The binder, a nanobody, covered a surface of the DUF2007 domain-containing protein from Schleiferiaceae where a strand and the loop leading into it lie beside a helix. Every structure and binding outcome described here was computed, and none was measured.

Target sequence: MEVKDIENQWIHLASVGSHSEALVICSKLESAGIKTYIKDQHVSTLLGPGVSGFNIDIYVMLQDYEKALDIYYDEVR

Starting nanobody: EVQLVESGGGLVQAGESLRLSCAASGSISNINLMGWYRQPPGKQREGVAAINRADNTVYAESVKGRFAISKANAKNTVYLQMNSLRPEDTAVYYCKVNIGLDSYWGQGTQVTVSS

Co-folded model of the target and the binder:
């Protein structure tokens, strides 16, 4: 049983400001056959100049990264 | 119209280090993902490491703890620091970059690790 090592690892796709926005994006990705993973982050520990309110990270496998970017940009236009 | 130039390969002894570089030039808009792949003699090309725009990294299990990927955004350049090299790391190393929704490959640089 061989799985491409790096291609099946999770990589960050995007950060969004709400769980509901993340769910919409992940639903669209999953309907296109792309597995997703959502990670909640504590915004208060990472607040910096000009970066606030992003606390939901969306991950996809590396093999799906290019297709996932296409779907993501289409969704957030 | 995008060109990738790898450098830093060579012949080294087991346990030594090398640092690979890959500079992207040409009509470059936004680099979403940069990575390193390798093709060992007689084997298929395999992924080594990748880094995205947000500095998230992934590594092949066989290189974790020994290799480190990094980038210099101002130079559109990705690096691979390879420490504690082993003969099984012998391969042609290729960089890959994703610009927009397109991917580009370098010509490759030979890394040979002798025992």
């Amino acid at each position: 049983m061989e799985v491409k090592d790096i291609e099946n690892q999770w990589i960050h796709l995007a950060s969004v400001g709400s769980h509901s926005e993340a769910l919409v994006i992940c639903s669209k990705l999953e309907s296109a056959g792309i597995k997703t993973y959502i990670k909640d982050q504590h915004v208060s520990t990472l607040l910096g100049p000009g970066v606030s309110g992003f606390n939901i990270d969306i991950y996809v496998m590396l093999q799906d990264y290019e297709k996932a970017l296409d779907i993501y940009y289409d969704e957030v236009r | 119209e995008v060109q990738l130039v790898e450098s830093g390969g060579g012949l080294v002894q087991a346990g030594e280090s090398l640092r690979l570089s890959c500079a992207a030039s040409g009509s470059i808009s936004n680099i979403n993902l940069m990575g390193w792949y390798r093709q060992p003699p007689g084997k298929q090309r395999e992924g080594v490491a990748a880094i995205n725009r947000a500095d998230n990294t992934v590594y092949a299990e066989s290189v974790k703890g020994r290799f480190a990927i990094s980038k210099a955004n101002a130079k559109n350049t990705v690096y691979l620091q390879m420490n504690s090299l082993r003969p099984e790391d012998t391969a042609v190393y290729y960089c890959k970059v994703n610009i927009g929704l397109d991917s580009y490959w370098g010509q490759g640089t030979q890394v040979t690790v002798s025992s």

Numbering is sequential along each chain and follows no antibody scheme. At the start, the binder's CDR2 lay along the target's loop and strand, meeting Ile6, Gln9, Ile11 and His12, and reached across to the helix. CDR1 rested against the target's helical Leu62, Tyr65 and Leu69, while CDR3 met its Glu66 and Asp70. Binder Tyr37, in the framework, hydrogen-bonded to target Glu7. Each design was made from the best binder so far, called the parent.

The first design carried N56H/V58Y/N98H. Binder Asn56 had touched target His12, Val58 had sat against target Ile6, Gln9 and Ile11, and Asn98 had hydrogen-bonded to target Glu66. The combination appeared detrimental to predicted binding and was dropped. No reliable complex emerged. The added rings may have crowded the interface, but no single substitution could be blamed.

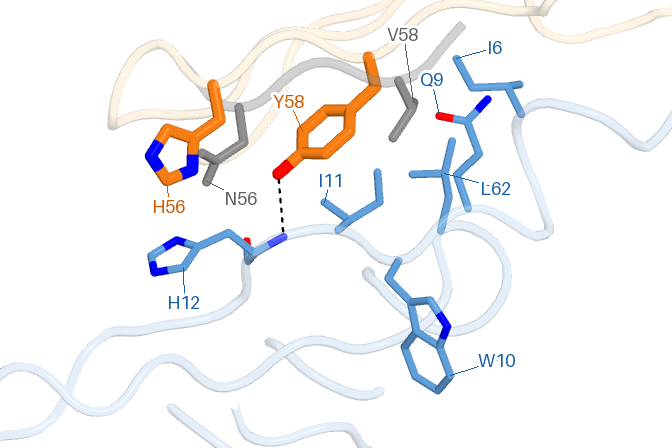
V58Y and N56H near target Ile6, Gln9, Ile11 and His12, with old side chains in gray, new ones in orange and target residues in blue. Here and below, any dashes link polar atoms that lie close in one sampled model; a bond that most other predictions lack is treated as absent in the text.

A50I enlarged a CDR2 alanine that lay against target Leu62. This substitution left modelled binding about as it was, and the parent stayed. Isoleucine still met target Leu62, but binder Leu33 no longer did, so one hydrophobic contact may simply have been traded for another.

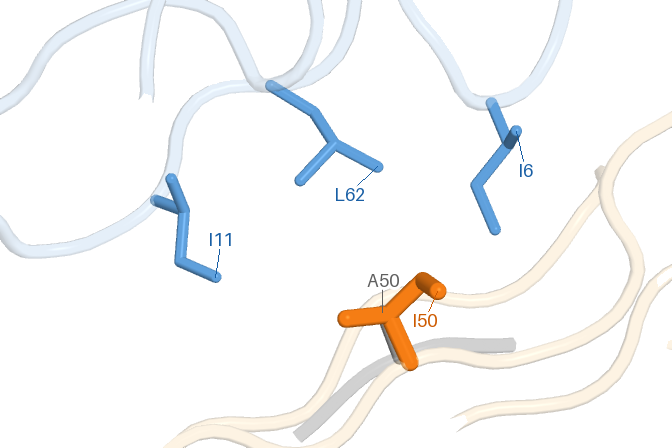
A50I beside target Ile6, Ile11 and Leu62.

N98S shortened the CDR3 residue that touched and hydrogen-bonded to target Glu66. Predicted affinity rose, and this design became the parent. Serine made the same kinds of contact, leaving the gain unexplained, although a compact hydroxyl may have fitted more easily beside the carboxylate.

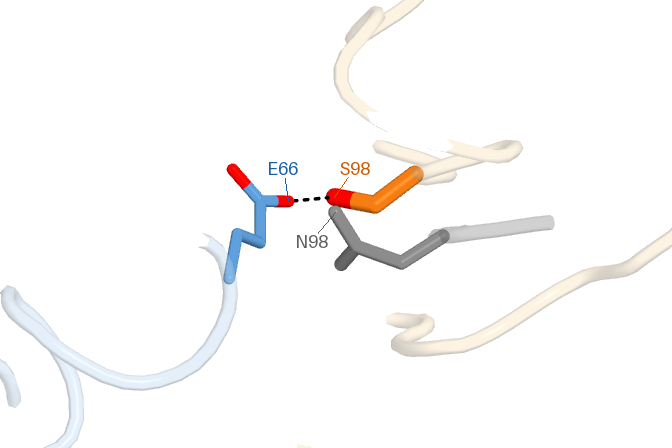
N98S beside target Glu66.

S103A removed the hydroxyl from a CDR3 serine that only grazed target Glu66. The design was predicted to bind much like the parent and was not kept. Alanine had no lasting contact with the target, which suggested that this position contributed little in that parent.

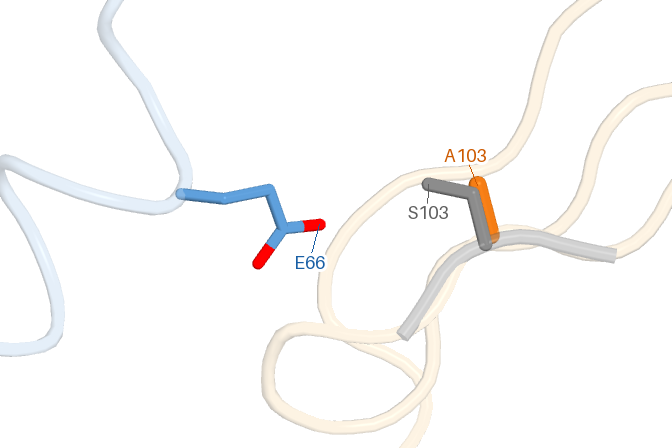
S103A near target Glu66.

N56Y/V58W/S98K replaced the binder's Asn56, next to target His12, its Val58, among target Ile6, Gln9, Ile11 and Leu62, and its Ser98, bonded to target Glu66. In the presence of these substitutions, computed binding appeared greatly diminished, and they were discarded. The binder could not be placed with confidence. Lysine could in principle pair with the glutamate, but the combined bulk may have prevented the surfaces from meeting.

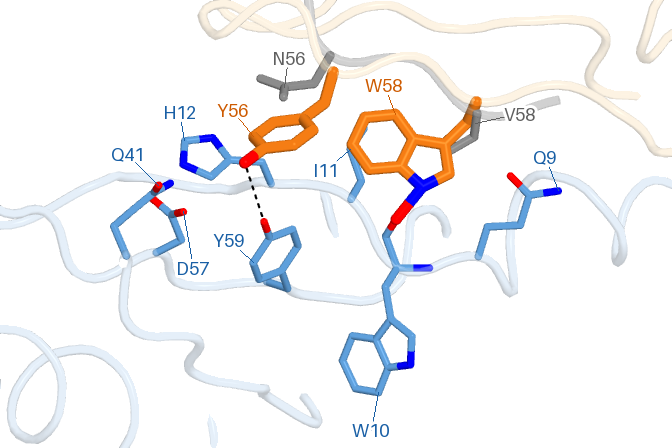
V58W and N56Y with target residues including Gln9, Trp10, Ile11 and His12.

V58Y alone changed the CDR2 valine nestled among target Ile6, Gln9, Ile11 and Leu62. It appeared severely detrimental to predicted binding, so the parent was retained. Again there was no dependable arrangement of the two chains. A site that suited a small branched side chain probably lacked room for a ring, which could also have contributed to the earlier losses with aromatic residues here.

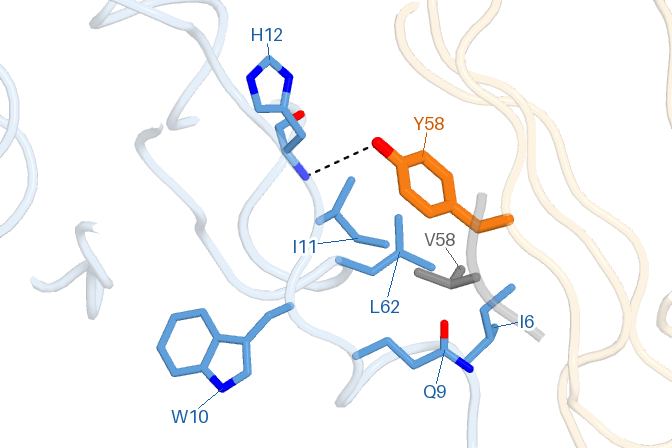
V58Y among target Ile6, Gln9, Ile11 and Leu62.

N56S/S98N/L101G shortened binder Asn56 beside target His12, restored asparagine in place of the serine bonded to target Glu66, and removed the side chain of binder Leu101, which also leaned on that glutamate. Together they strengthened modelled binding, giving a new parent. Binder Ser56 stayed against target His12 and added a hydrogen bond to its backbone. Binder Asn98 kept the bond to the glutamate, while Gly101 made no persistent contact. The new bond to the strand was a plausible source of the gain, but its effect was not separated from the CDR3 changes.

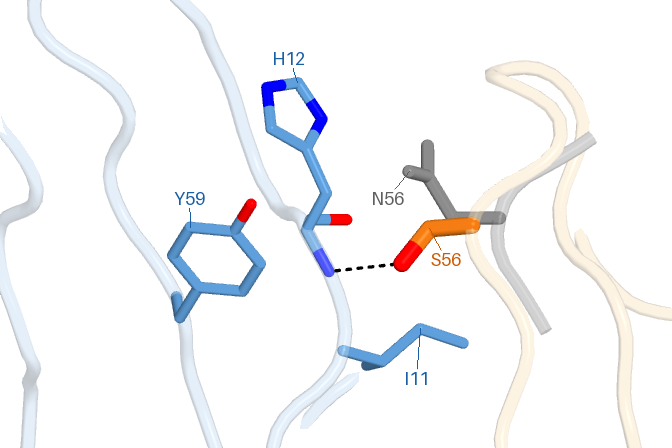
N56S with target Ile11, His12 and Tyr59.

L33M/A54G/S56Q modified the binder where Leu33 met target Leu62 and Tyr65, Ala54 brushed target His12, and Ser56 bonded to that histidine's backbone. Predicted affinity fell sharply, and the set was rejected. Methionine kept only target Tyr65, glycine made no steady contact, and glutamine touched target His12 without the backbone bond. Binder Ser103 gained a hydrogen bond to target Glu66, evidently too little to compensate. Any of the substitutions could have contributed to the loss.

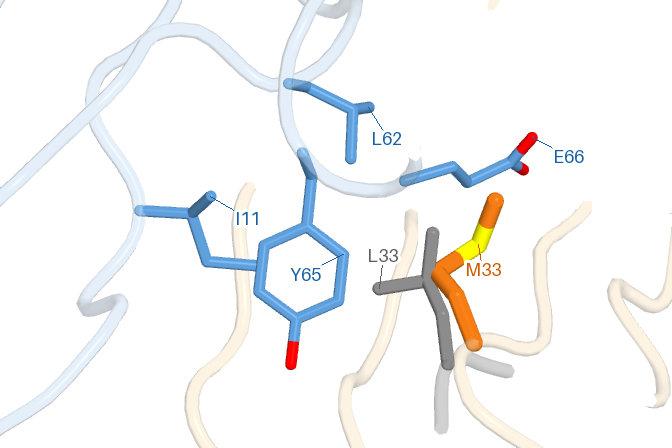
L33M among target Ile11, Leu62, Tyr65 and Glu66.

N52L replaced a CDR2 asparagine that lay against target Ile11 and Tyr65 and hydrogen-bonded to the backbone of target His12. This design was predicted to bind far more loosely and was set aside. Leucine kept the packing and reached target Leu62, but its side chain could not hydrogen-bond. Binder Ser56 also lost its bond to the strand, and binder Leu33 and Ala50 lost target Leu62. New links formed from the backbone of binder Arg53 to target Tyr65, and through a salt bridge from binder Lys96 to target Glu66. Polar attachment to the strand seemed to matter more than these gains on the helix.

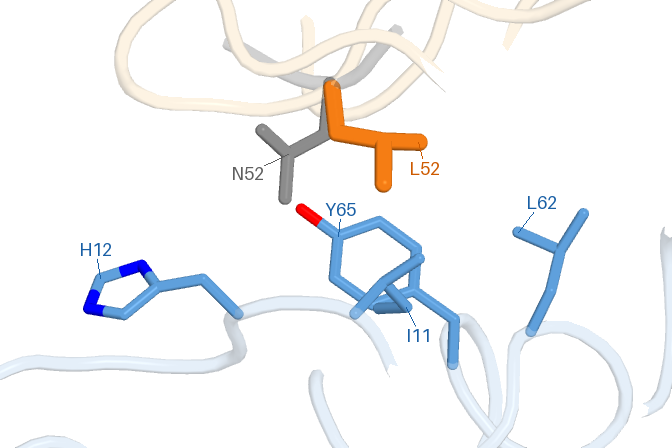
N52L among target Ile11, His12, Leu62 and Tyr65.

N52V put a smaller hydrophobic residue in place of the same asparagine, between the target's strand and Tyr65. With valine present, modelled binding appeared diminished, and the parent stood. Contact with target Ile11 and Tyr65 survived without the bond to the His12 backbone, again pointing to the amide as the useful feature.

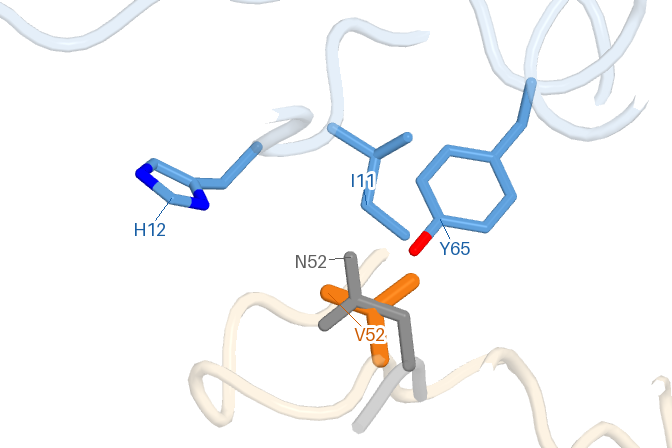
N52V beside target Ile11, His12 and Tyr65.

L33F introduced a ring where the CDR1 leucine rested on target Leu62 and Tyr65. It appeared detrimental to computed binding and was not adopted. Phenylalanine retained only target Tyr65, while binder Ser103 gained a hydrogen bond to target Glu66. The ring may have been too bulky to settle against the helix.

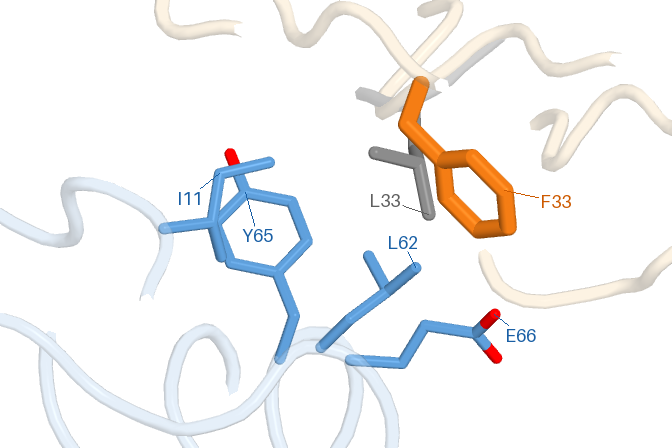
L33F among target Ile11, Leu62, Tyr65 and Glu66.

S56L/V58H/N98E altered the binder's Ser56, bonded to the target's His12 backbone, its Val58, against target Gln9 and Ile11, and its Asn98, bonded to target Glu66. These substitutions greatly weakened predicted binding and were dropped. No trustworthy complex was available to inspect. The missing hydroxyl, a ring at position 58 and a negative charge facing the target's glutamate were all possible causes.

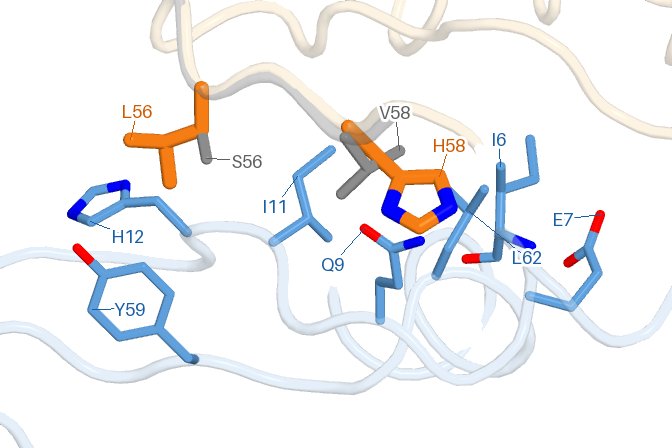
V58H and S56L, laid onto the parent's pose, near target Ile6, Gln9, Ile11 and His12.

Through A50Y, the binder acquired an aromatic side chain where alanine had touched target Leu62. Its expected affinity fell, and alanine stayed. Tyrosine kept that contact and extended to target Ile6, so the contacts alone did not explain the decline. Since isoleucine had been tolerated, the ring may have exceeded the available space.

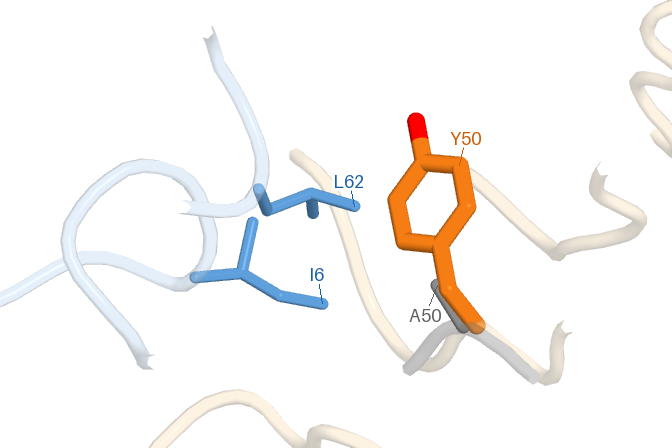
A50Y beside target Ile6 and Leu62.

A54L lengthened a CDR2 alanine that had scarcely reached target His12. The design was predicted to bind more tightly and became the parent. Leucine now rested against the histidine, probably covering surface that a methyl group had left exposed.

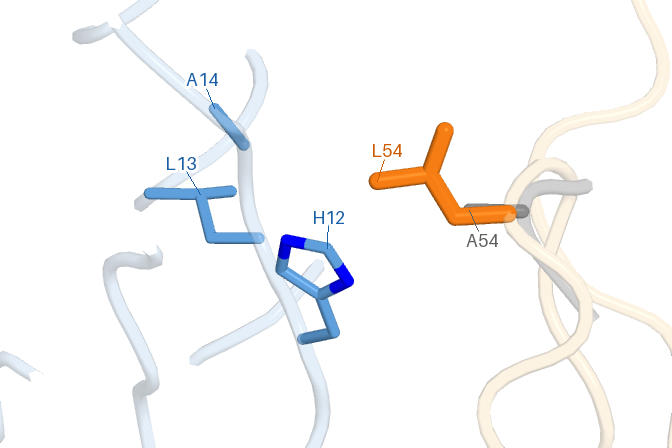
A54L beside target His12, Leu13 and Ala14.

L33I moved the branch point of the CDR1 side chain that contacted target Leu62 and Tyr65. In its presence, modelled binding appeared essentially unaffected, and leucine was retained. Isoleucine touched only target Tyr65, suggesting that contact with target Leu62 from this position was dispensable.

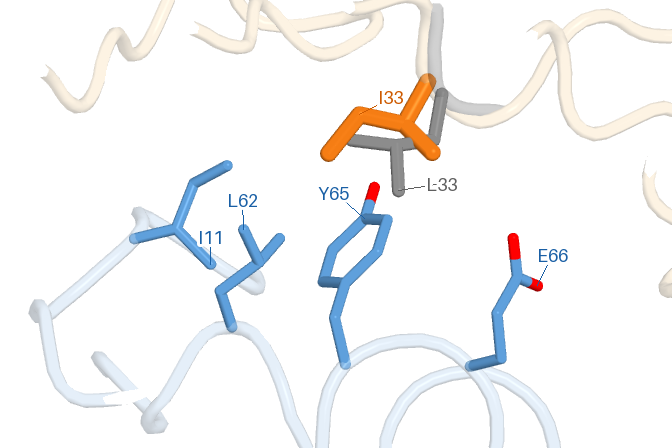
L33I among target Ile11, Leu62, Tyr65 and Glu66.

N52F replaced the binder asparagine that, in this parent, lay against target Ile11 and Tyr65 and hydrogen-bonded to both that tyrosine and the target's His12 backbone. It appeared strongly detrimental to predicted binding and was discarded. The binder found no convincing placement. Phenylalanine presumably combined the loss of hydrogen bonding seen for leucine and valine with excess bulk.

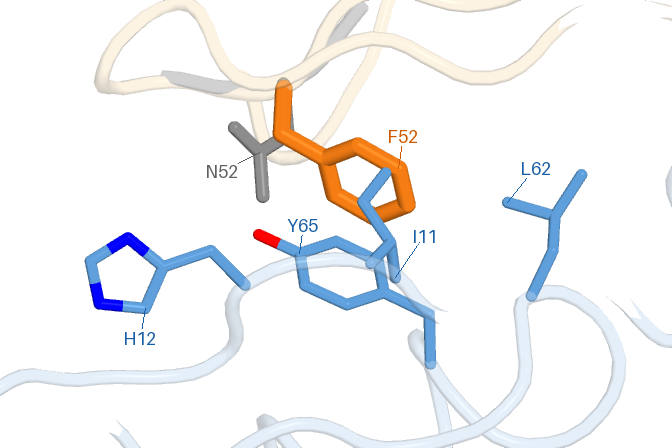
N52F, laid onto the parent's pose, among target Ile11, His12, Leu62 and Tyr65.

L54F exchanged the CDR2 leucine lying on target His12 for an aromatic residue. This substitution weakened computed binding, so leucine remained. Phenylalanine touched target Ala14 as well as His12, and the contacts gave no clear reason for the loss. A rigid ring may have adapted less well to the strand's surface.

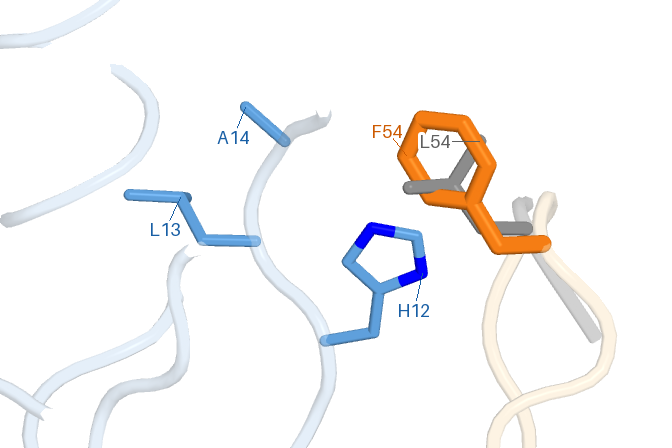
L54F beside target His12, Leu13 and Ala14.

L33S placed a small polar residue where the CDR1 leucine met target Leu62 and Tyr65. Predicted affinity held about steady, and the parent was unchanged. Serine kept contact only with target Tyr65. Binder Asn32 gained packing and a hydrogen bond with target Glu66, while binder Asn52 lost its bond to target Tyr65. These shifts may have offset each other, and a large hydrophobic residue did not seem necessary at position 33.

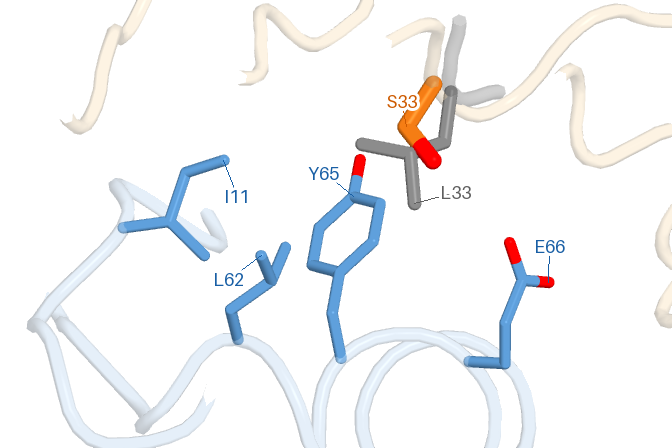
L33S among target Ile11, Leu62, Tyr65 and Glu66.

The best design overall carried A54L/N56S/L101G relative to the start, with position 98 back at asparagine. It was predicted to bind far better than the starting nanobody, and its interface was modelled with confidence.

Final nanobody: EVQLVESGGGLVQAGESLRLSCAASGSISNINLMGWYRQPPGKQREGVAAINRLDSTVYAESVKGRFAISKANAKNTVYLQMNSLRPEDTAVYYCKVNIGGDSYWGQGTQVTVSS

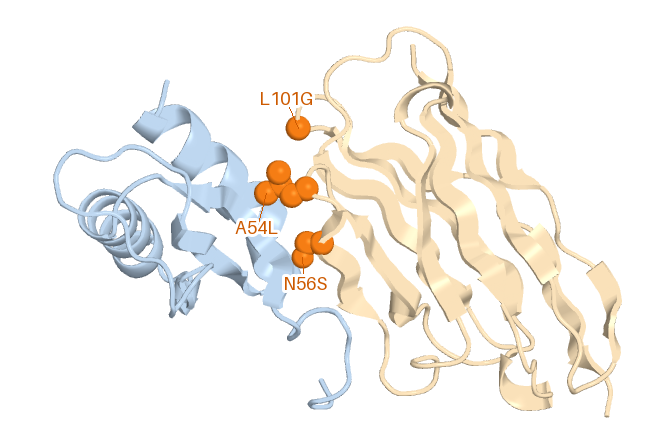
The final complex, with the target in pale blue, the binder in pale orange and the side chains that differ from the start as orange spheres.

The predictions favored a binder whose CDR2 fitted closely along the target's strand. Binder Asn52 hydrogen-bonded to target Tyr65 and the His12 backbone, and every hydrophobic replacement tried was worse. Binder Ser56 bonded to the same histidine's backbone, although its benefit was seen only in combination. At binder position 54, leucine against target His12 did better than either alanine or phenylalanine. Compact Val58 suited the target's Ile6 and Gln9, supported by hydrogen bonds from binder Tyr37 to target Glu7 and from the backbone of binder Tyr59 to target Gln9.

Along the helix, the predictions allowed more variety. Binder position 33 accepted leucine, isoleucine or serine against target Tyr65, and position 50 accepted alanine or isoleucine against target Leu62. Target Glu66 was served by small, neutral hydrogen-bond donors, binder Asn98 and Ser103. Serine at 98 had beaten asparagine in an earlier parent but was not tested in the final one. Binder Asn32 met target Tyr65 and Leu69, and binder Arg53 bonded to target Tyr73, though neither position was varied. The predictions argued against removing the amide at binder position 52 and against aromatic rings at 33, 50, 52, 54 or 58, even where a ring reached more of the target.